Substitutions in a minibinder directed at the human Mucin-1 SEA domain

The target is the SEA domain of human Mucin-1.

Target sequence: GVSFFFLSFHISNLQFNSSLEDPSTDYYQELQRDISEMFLQIYKQGGFLGLSNIKFRPGSVVVQLTLAFREGTINVHDVETQFNQYKTEAASRYNLTISDVSVSDVPFPF

Starting binder sequence: SRAELEEKVIDIQEGLVETSVSTREKIREAKKNGKKISASIKKERRKLRKALRDNIKFLKKKLKEAGGKDPFLLFFIDLFEILLQ

Computed backbone of the complex, before any changes:
């Protein structure tokens, strides 16, 4: 089976605008690409299956997404811990200042 | 069987994600150093993109057969579409 984890975080050095509501814009596509590359680098170890359902919301930029792992290979605490360990690298490598990280094994209501 | 489908998809995903990460890293490194992307890397990317498109088509067919509401299939369709960017 597969375990799904739902992540929410802020990118405080970016500003939300209507381009992030439209998947055809350069801003949307470049940010989605940067985020996808970042997550594929963080969770290289066995059991990680990927990410999906990337959504951008107002704030600085609020990002919500879903991660998948093989069942039994990781728990919600370890997903959060590993992501938090990479935040400094994310800032330097992708120019993304990440804060307000939340990880859940149930979908966010909003 | 459903279990066989899930294992097939996970096996396909492992190959496609690994190749996507490797190819993206090669392209990023070439661009960072101001170098042109080699013919070998371009060929690898074309093969990867074809494989992604073929497997998205396969998964969309399975999603339709499942009634359009399958969280597993929806996840991997979207993952492969993300990898195409």

Every structure and every effect on binding described here is computed, not measured.

Trial 1 makes the substitution R28L in helix 1 of the starting design, which serves as the current lead. Binder R28 forms a salt bridge with target E37 and lies near the like charge of target R93. The predicted effect of R28L is to reduce binding sharply. L28 only grazes target Q41 and R93, and the hydrogen bonds from binder R24 to target S36 and from binder E25 to target Q41 disappear. In this background, leucine probably offers too little packing to repay the lost polar contacts.

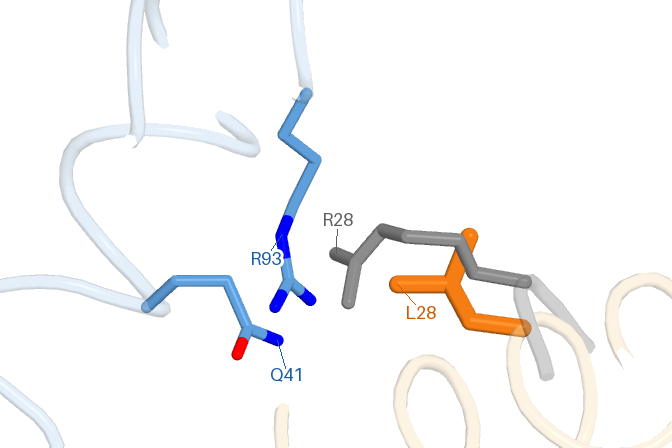
Binder substitution R28L, with the old side chain in gray, the new one in orange, and target Q41 and R93 in blue. Dashes in these pictures mark polar contacts in a single prediction; the text follows the consensus of the predictions, so the two can differ.

Trial 2 combines V21T, T23I and R28L in helix 1 with I82L in helix 3. Binder V21 rests on target L40, T23 has no stable target contact, R28 pairs with target E37, and I82 lies against target S52 and I54. The set leaves the design a much weaker predicted binder than the current lead. T21, I23 and L28 hold no lasting contact, L82 turns to target Q32, and binder R24 loses target S36 and E37. R28L alone may account for the decline, so the other substitutions cannot be judged.

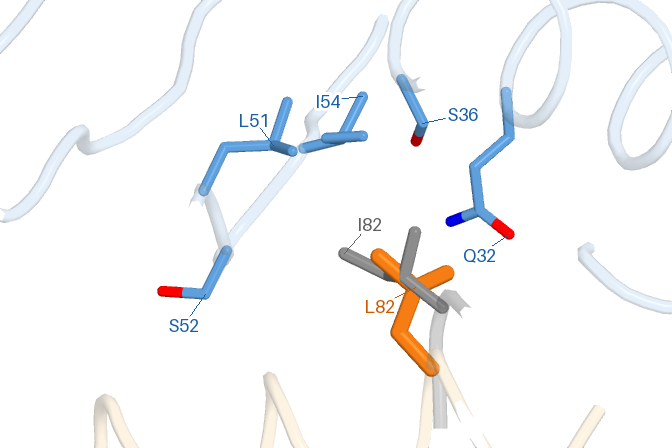
Binder substitution I82L with target Q32, S36, L51, S52 and I54.

Trial 3 introduces R28F, D78N and I82L. Binder R28 pairs with target E37, while in helix 3 D78 touches target S52 and hydrogen-bonds to the backbone of target N53, and I82 meets target S52 and I54. Against the target, the prediction is essentially no change from the current lead, which is retained. F28 lies against target R93, N78 hydrogen-bonds to target S52, and L82 contacts target Q32. The salt bridge from position 28 thus appears dispensable here, perhaps because an aromatic ring against arginine compensates.

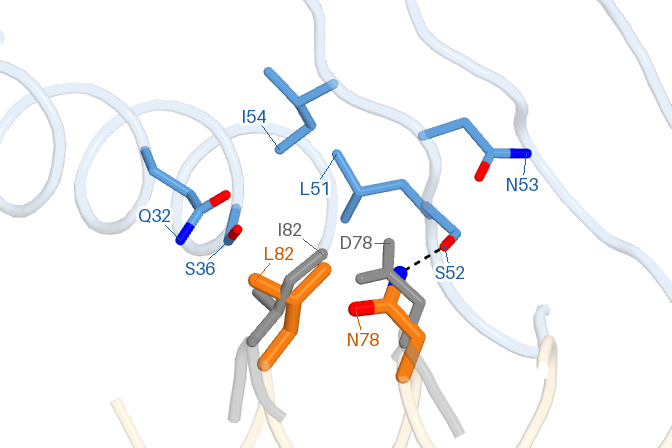
Binder substitutions I82L and D78N with target Q32, S36, L51, S52, N53 and I54.

Trial 4 tests R24H, R28K and D78T. In helix 1, binder R24 hydrogen-bonds to target S36, and both it and R28 form salt bridges with target E37; binder D78 contacts target S52 and N53. The variant behaves as a severely compromised binder in the predictions. H24 touches target R33, K28 pairs with target D34, and T78 retains only target S52. Target E37 loses both partners and now lies near binder E25, a possible source of repulsion, although no single substitution can be blamed.

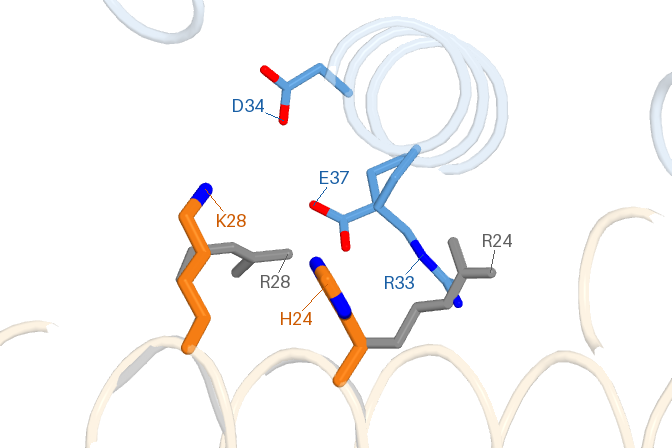
Binder substitutions R24H and R28K with target R33, D34 and E37.

Trial 5 makes D78N alone, replacing the aspartate that contacts target S52 and the backbone of target N53. Predicted binding moves downward from the current lead. N78 keeps the backbone hydrogen bond and adds one to target S52, so the local contacts do not explain the result. Farther away, binder V21 loses target L40 and binder R24 loses target S36, which may reflect a less favorable seating of helix 1.

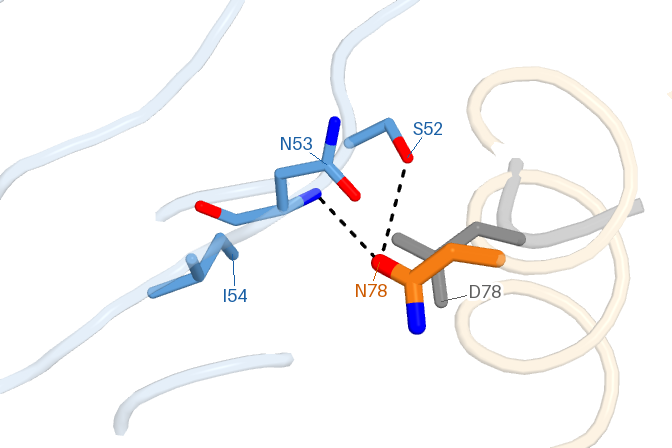
Binder substitution D78N with target S52, N53 and I54.

Trial 6 places Q13F in helix 1, where binder Q13 lies against target L49 and hydrogen-bonds to its backbone. What Q13F does is greatly reduce predicted binding. The variant cannot be placed reliably on the target, so no new contacts can be assigned. A phenylalanine side chain is bulkier and cannot make the hydrogen bond, which suggests that glutamine helps fix the binder's position.

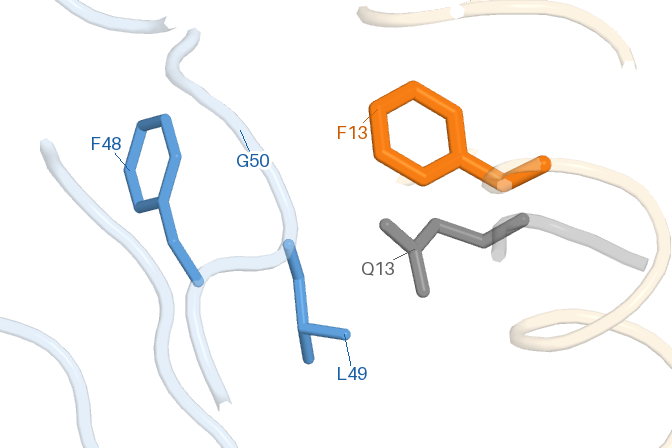
Binder substitution Q13F with target F48, L49 and G50.

Trial 7 combines E25D, D78N and Q85N. Binder E25 in helix 1 hydrogen-bonds to target Q41, D78 contacts target S52 and N53, and the C-terminal Q85 hydrogen-bonds to target Q32. These substitutions leave a binder predicted to be weaker than the current lead. D25 has no stable partner, N78 hydrogen-bonds to target S52 and N53, and N85 makes a backbone hydrogen bond with target R33. The decline resembles that of D78N alone and says little about the other two substitutions.

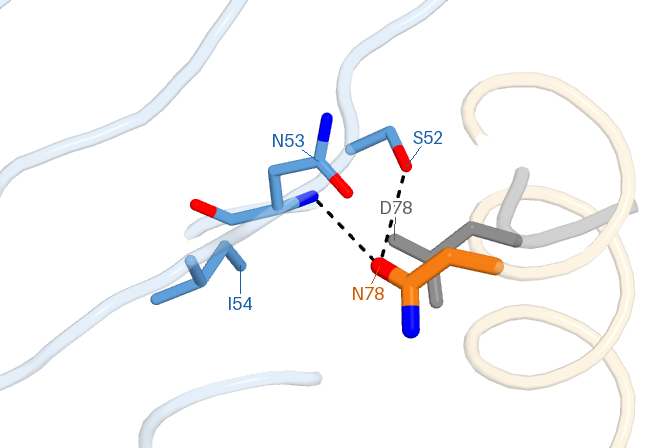
Binder substitution D78N in this variant, with target S52, N53 and I54.

Trial 8 introduces P71Y in helix 3, where the proline only brushes target F4. The computed result is a regression from the current lead. Y71 lies against target F4 and F108 and hydrogen-bonds to target N53, but binder R24 and E25 lose their polar contacts with target S36, E37 and Q41. Accommodating the large ring may disturb the other end of the interface.

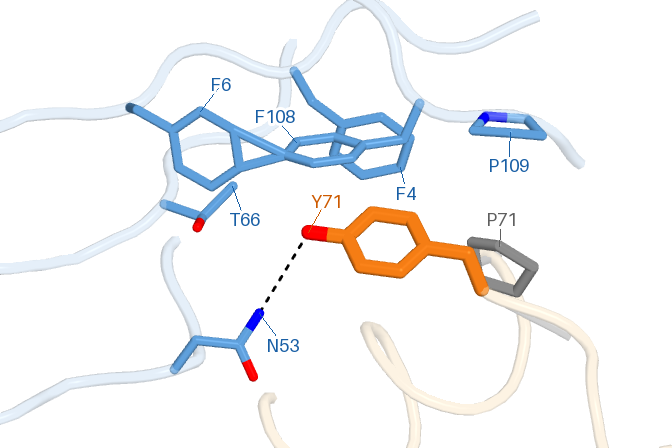
Binder substitution P71Y with target F4, F6, N53, T66, F108 and P109.

Trial 9 applies Q13F, R28N, P71Y and I82S. In the current lead, Q13 holds target L49, R28 pairs with target E37, P71 lightly meets target F4, and I82 covers target S52 and I54. This variant is modelled as a heavily compromised binder. Its pose shifts, with Y71 reaching target P107, F108 and F110, F13 scarcely meeting target L49, and N28 and S82 lacking stable contacts. Q13F and P71Y are each unfavorable alone, and both probably contribute.

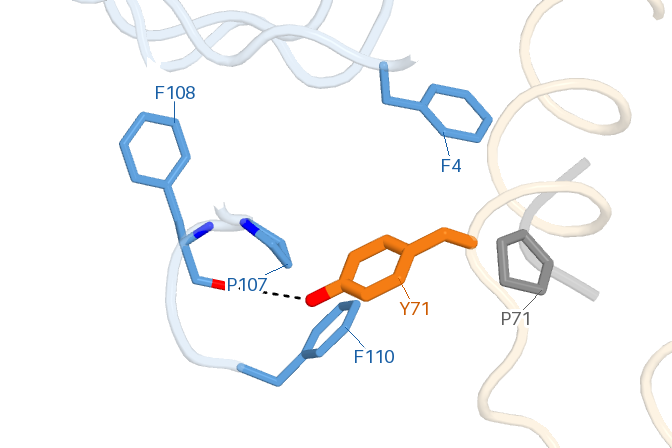
Binder substitution P71Y with target F4, P107, F108 and F110.

Trial 10 makes R24L, replacing the arginine that hydrogen-bonds to target S36 and both packs and pairs with target E37. The direction of predicted binding is upward, and the variant becomes the current lead. L24 still lies against target E37. Elsewhere, binder I10 gains target G1 and V2, and binder D11 forms a salt bridge with target R70, though these contacts also arise in trial 1. Leucine favors helices and may cover this part of the target helix at a lower desolvation cost than arginine.

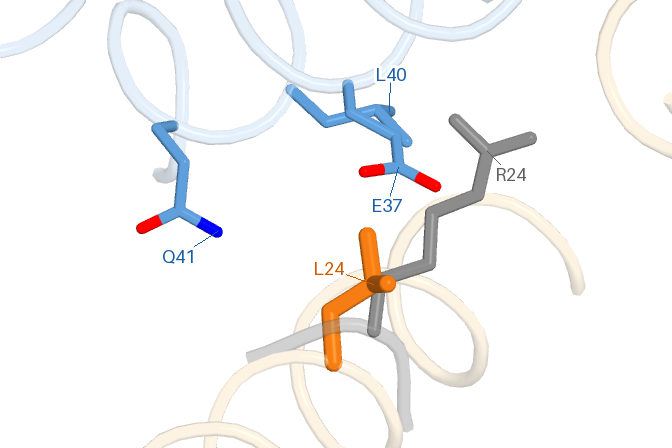
Binder substitution R24L with target E37, L40 and Q41.

Trial 11 adds V21I, R28L, D78G and Q85N. In the current lead, V21 touches target L40 and K44, R28 lies against target R93 with no salt bridge, D78 hydrogen-bonds to target S52 and N53, and Q85 skims target Q29, Q32 and R33. Their joint effect is to boost predicted binding slightly, and all four are carried forward. I21 keeps the valine's partners, L28 and G78 make only marginal contact, N85 hydrogen-bonds to the side chain and backbone of target Q29, and binder L24 gains target L40. Unlike in trial 1, replacing R28 removes a like-charge contact without costing a salt bridge, which may be why it is tolerated. The gain cannot be assigned to any one substitution.

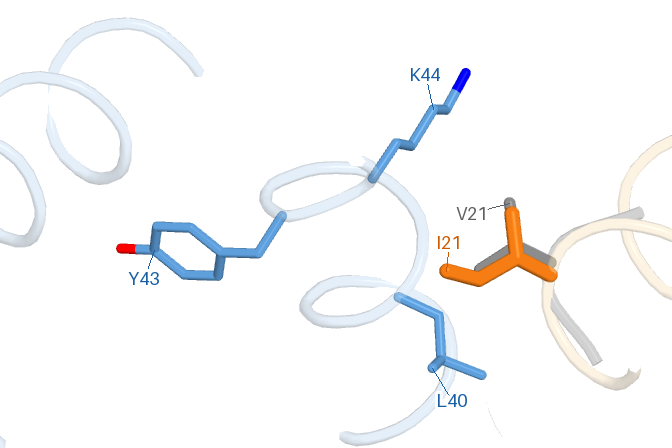
Binder substitution V21I with target L40, Y43 and K44.

Trial 12 tests L28Q, L79T and N85H. Binder L28 grazes target Q41 and R93, L79 in helix 3 covers target L49 through S52 and A68, and N85 hydrogen-bonds to target Q29. The combination leaves the design a weaker predicted binder than the current lead. Q28 touches target R93 and hydrogen-bonds to target Y94, T79 retains only target L51, and H85 trades target Q29 for a backbone hydrogen bond with target R33. Reduced coverage of the target strands and the lost terminal bonds are both plausible causes.

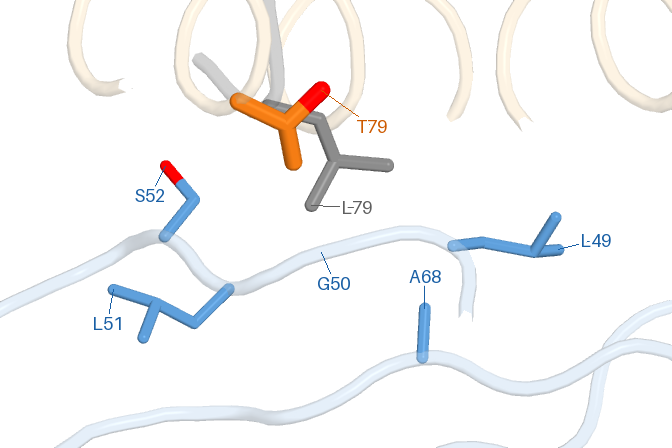
Binder substitution L79T with target L49, G50, L51, S52 and A68.

Trial 13 introduces I82Y, where the isoleucine now contacts target Q32, L51 and S52. The computed result is no appreciable change from the current lead, and I82 is kept. Y82 preserves these contacts and adds packing and a backbone hydrogen bond at target I54, while binder N85 loses its bonds to target Q29. The gains and losses may cancel.

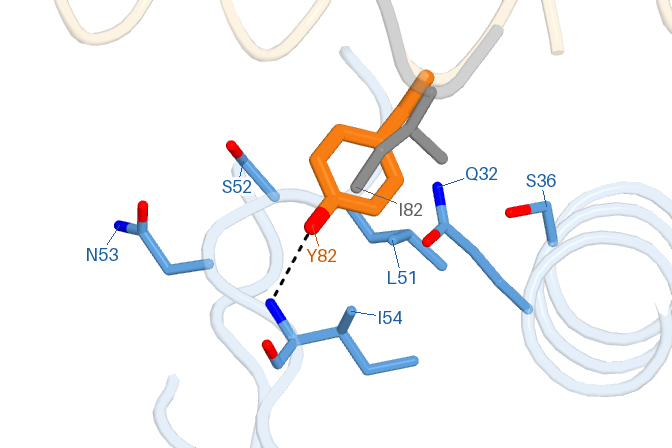
Binder substitution I82Y with target Q32, S36, L51, S52, N53 and I54.

Trial 14 makes L79N at the leucine spanning target L49 through S52 and A68. The variant behaves in the predictions as a binder roughly equivalent to the current lead, which keeps L79. N79 touches target G50 and L51 and hydrogen-bonds to the backbone of the latter, and binder F75 gains contacts with target G50, L51 and S52. These interactions probably offset the lost hydrophobic packing.

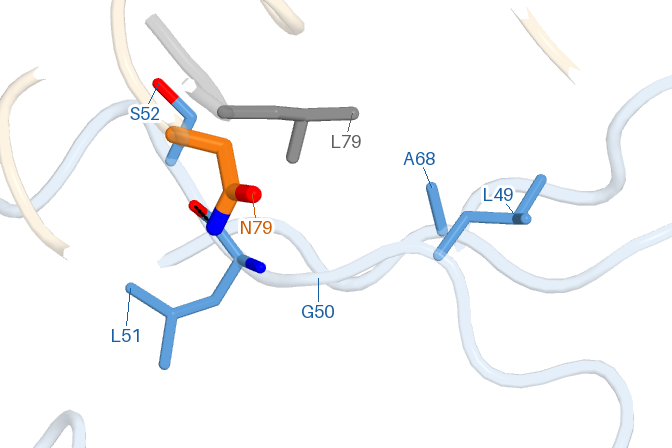
Binder substitution L79N with target L49, G50, L51, S52 and A68.

Trial 15 combines E25D, K47D and F80N. Binder E25 now forms a salt bridge with target K44, whereas binder K47 in helix 2 and F80 in helix 3 have no stable target contact. Predicted binding moves upward, and all three substitutions enter the current lead. D25 keeps the salt bridge and adds a hydrogen bond to target Q41, while D47 and N80 remain without partners. The shorter acid may fit better beside the altered positions 21, 24 and 28 than it does in trial 7, but indirect effects of the other two substitutions cannot be excluded.

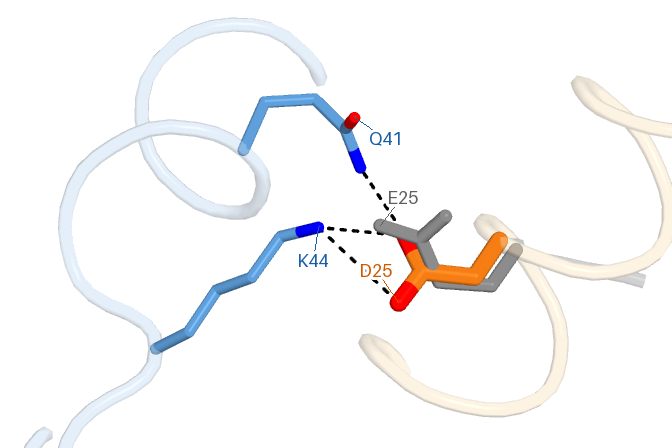
Binder substitution E25D with target Q41 and K44.

The best design overall is the trial 15 variant, carrying V21I, R24L, E25D, R28L, K47D, D78G, F80N and Q85N. It is predicted to bind far better than the starting design, and its interface is modelled with confidence.

Final binder sequence: SRAELEEKVIDIQEGLVETSISTLDKILEAKKNGKKISASIKKERRDLRKALRDNIKFLKKKLKEAGGKDPFLLFFIGLNEILLN

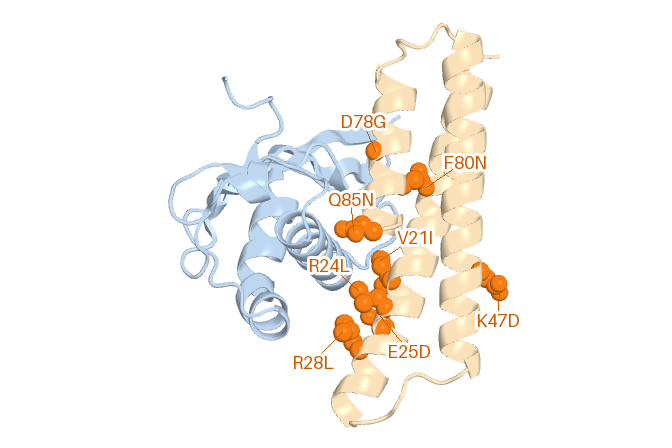
The whole final complex, with the target in pale blue, the binder in pale orange, and side chains that differ from the start as orange spheres.

The predictions favor a binder that covers the target's L49 to S52 strand and the neighboring helix with nonpolar side chains, bordered by polar contacts. In binder helix 1, they favor glutamine at 13 for the backbone of target L49 and leucine at 24 against target E37, L40 and Q41; both preferences rest on single substitutions. The best design also has aliphatic I10 and V17 on target L49, I21 on target L40, acids at 7, 11 and 14 around target R70, and a short acid at 25 for target Q41 and K44. In helix 3, aromatic F75 covers target F4, T66 and A68, and F76 meets target V2 and L49, though neither is varied. Position 79 accepts leucine or a backbone-bonding asparagine, position 82 accepts isoleucine or tyrosine, and the terminal N85 hydrogen-bonds to target Q29.

In the backgrounds tested, the predictions disfavor phenylalanine at binder position 13, tyrosine at 71, D78N on its own, and leucine at 28 while the arginine there still pairs with target E37. Threonine at 21 or 79 and serine at 82 appear only in unfavorable combinations, so the case against them is less certain. Added local contacts do not reliably improve predicted binding, and each substitution is best judged with its neighbors and the rest of the interface in view.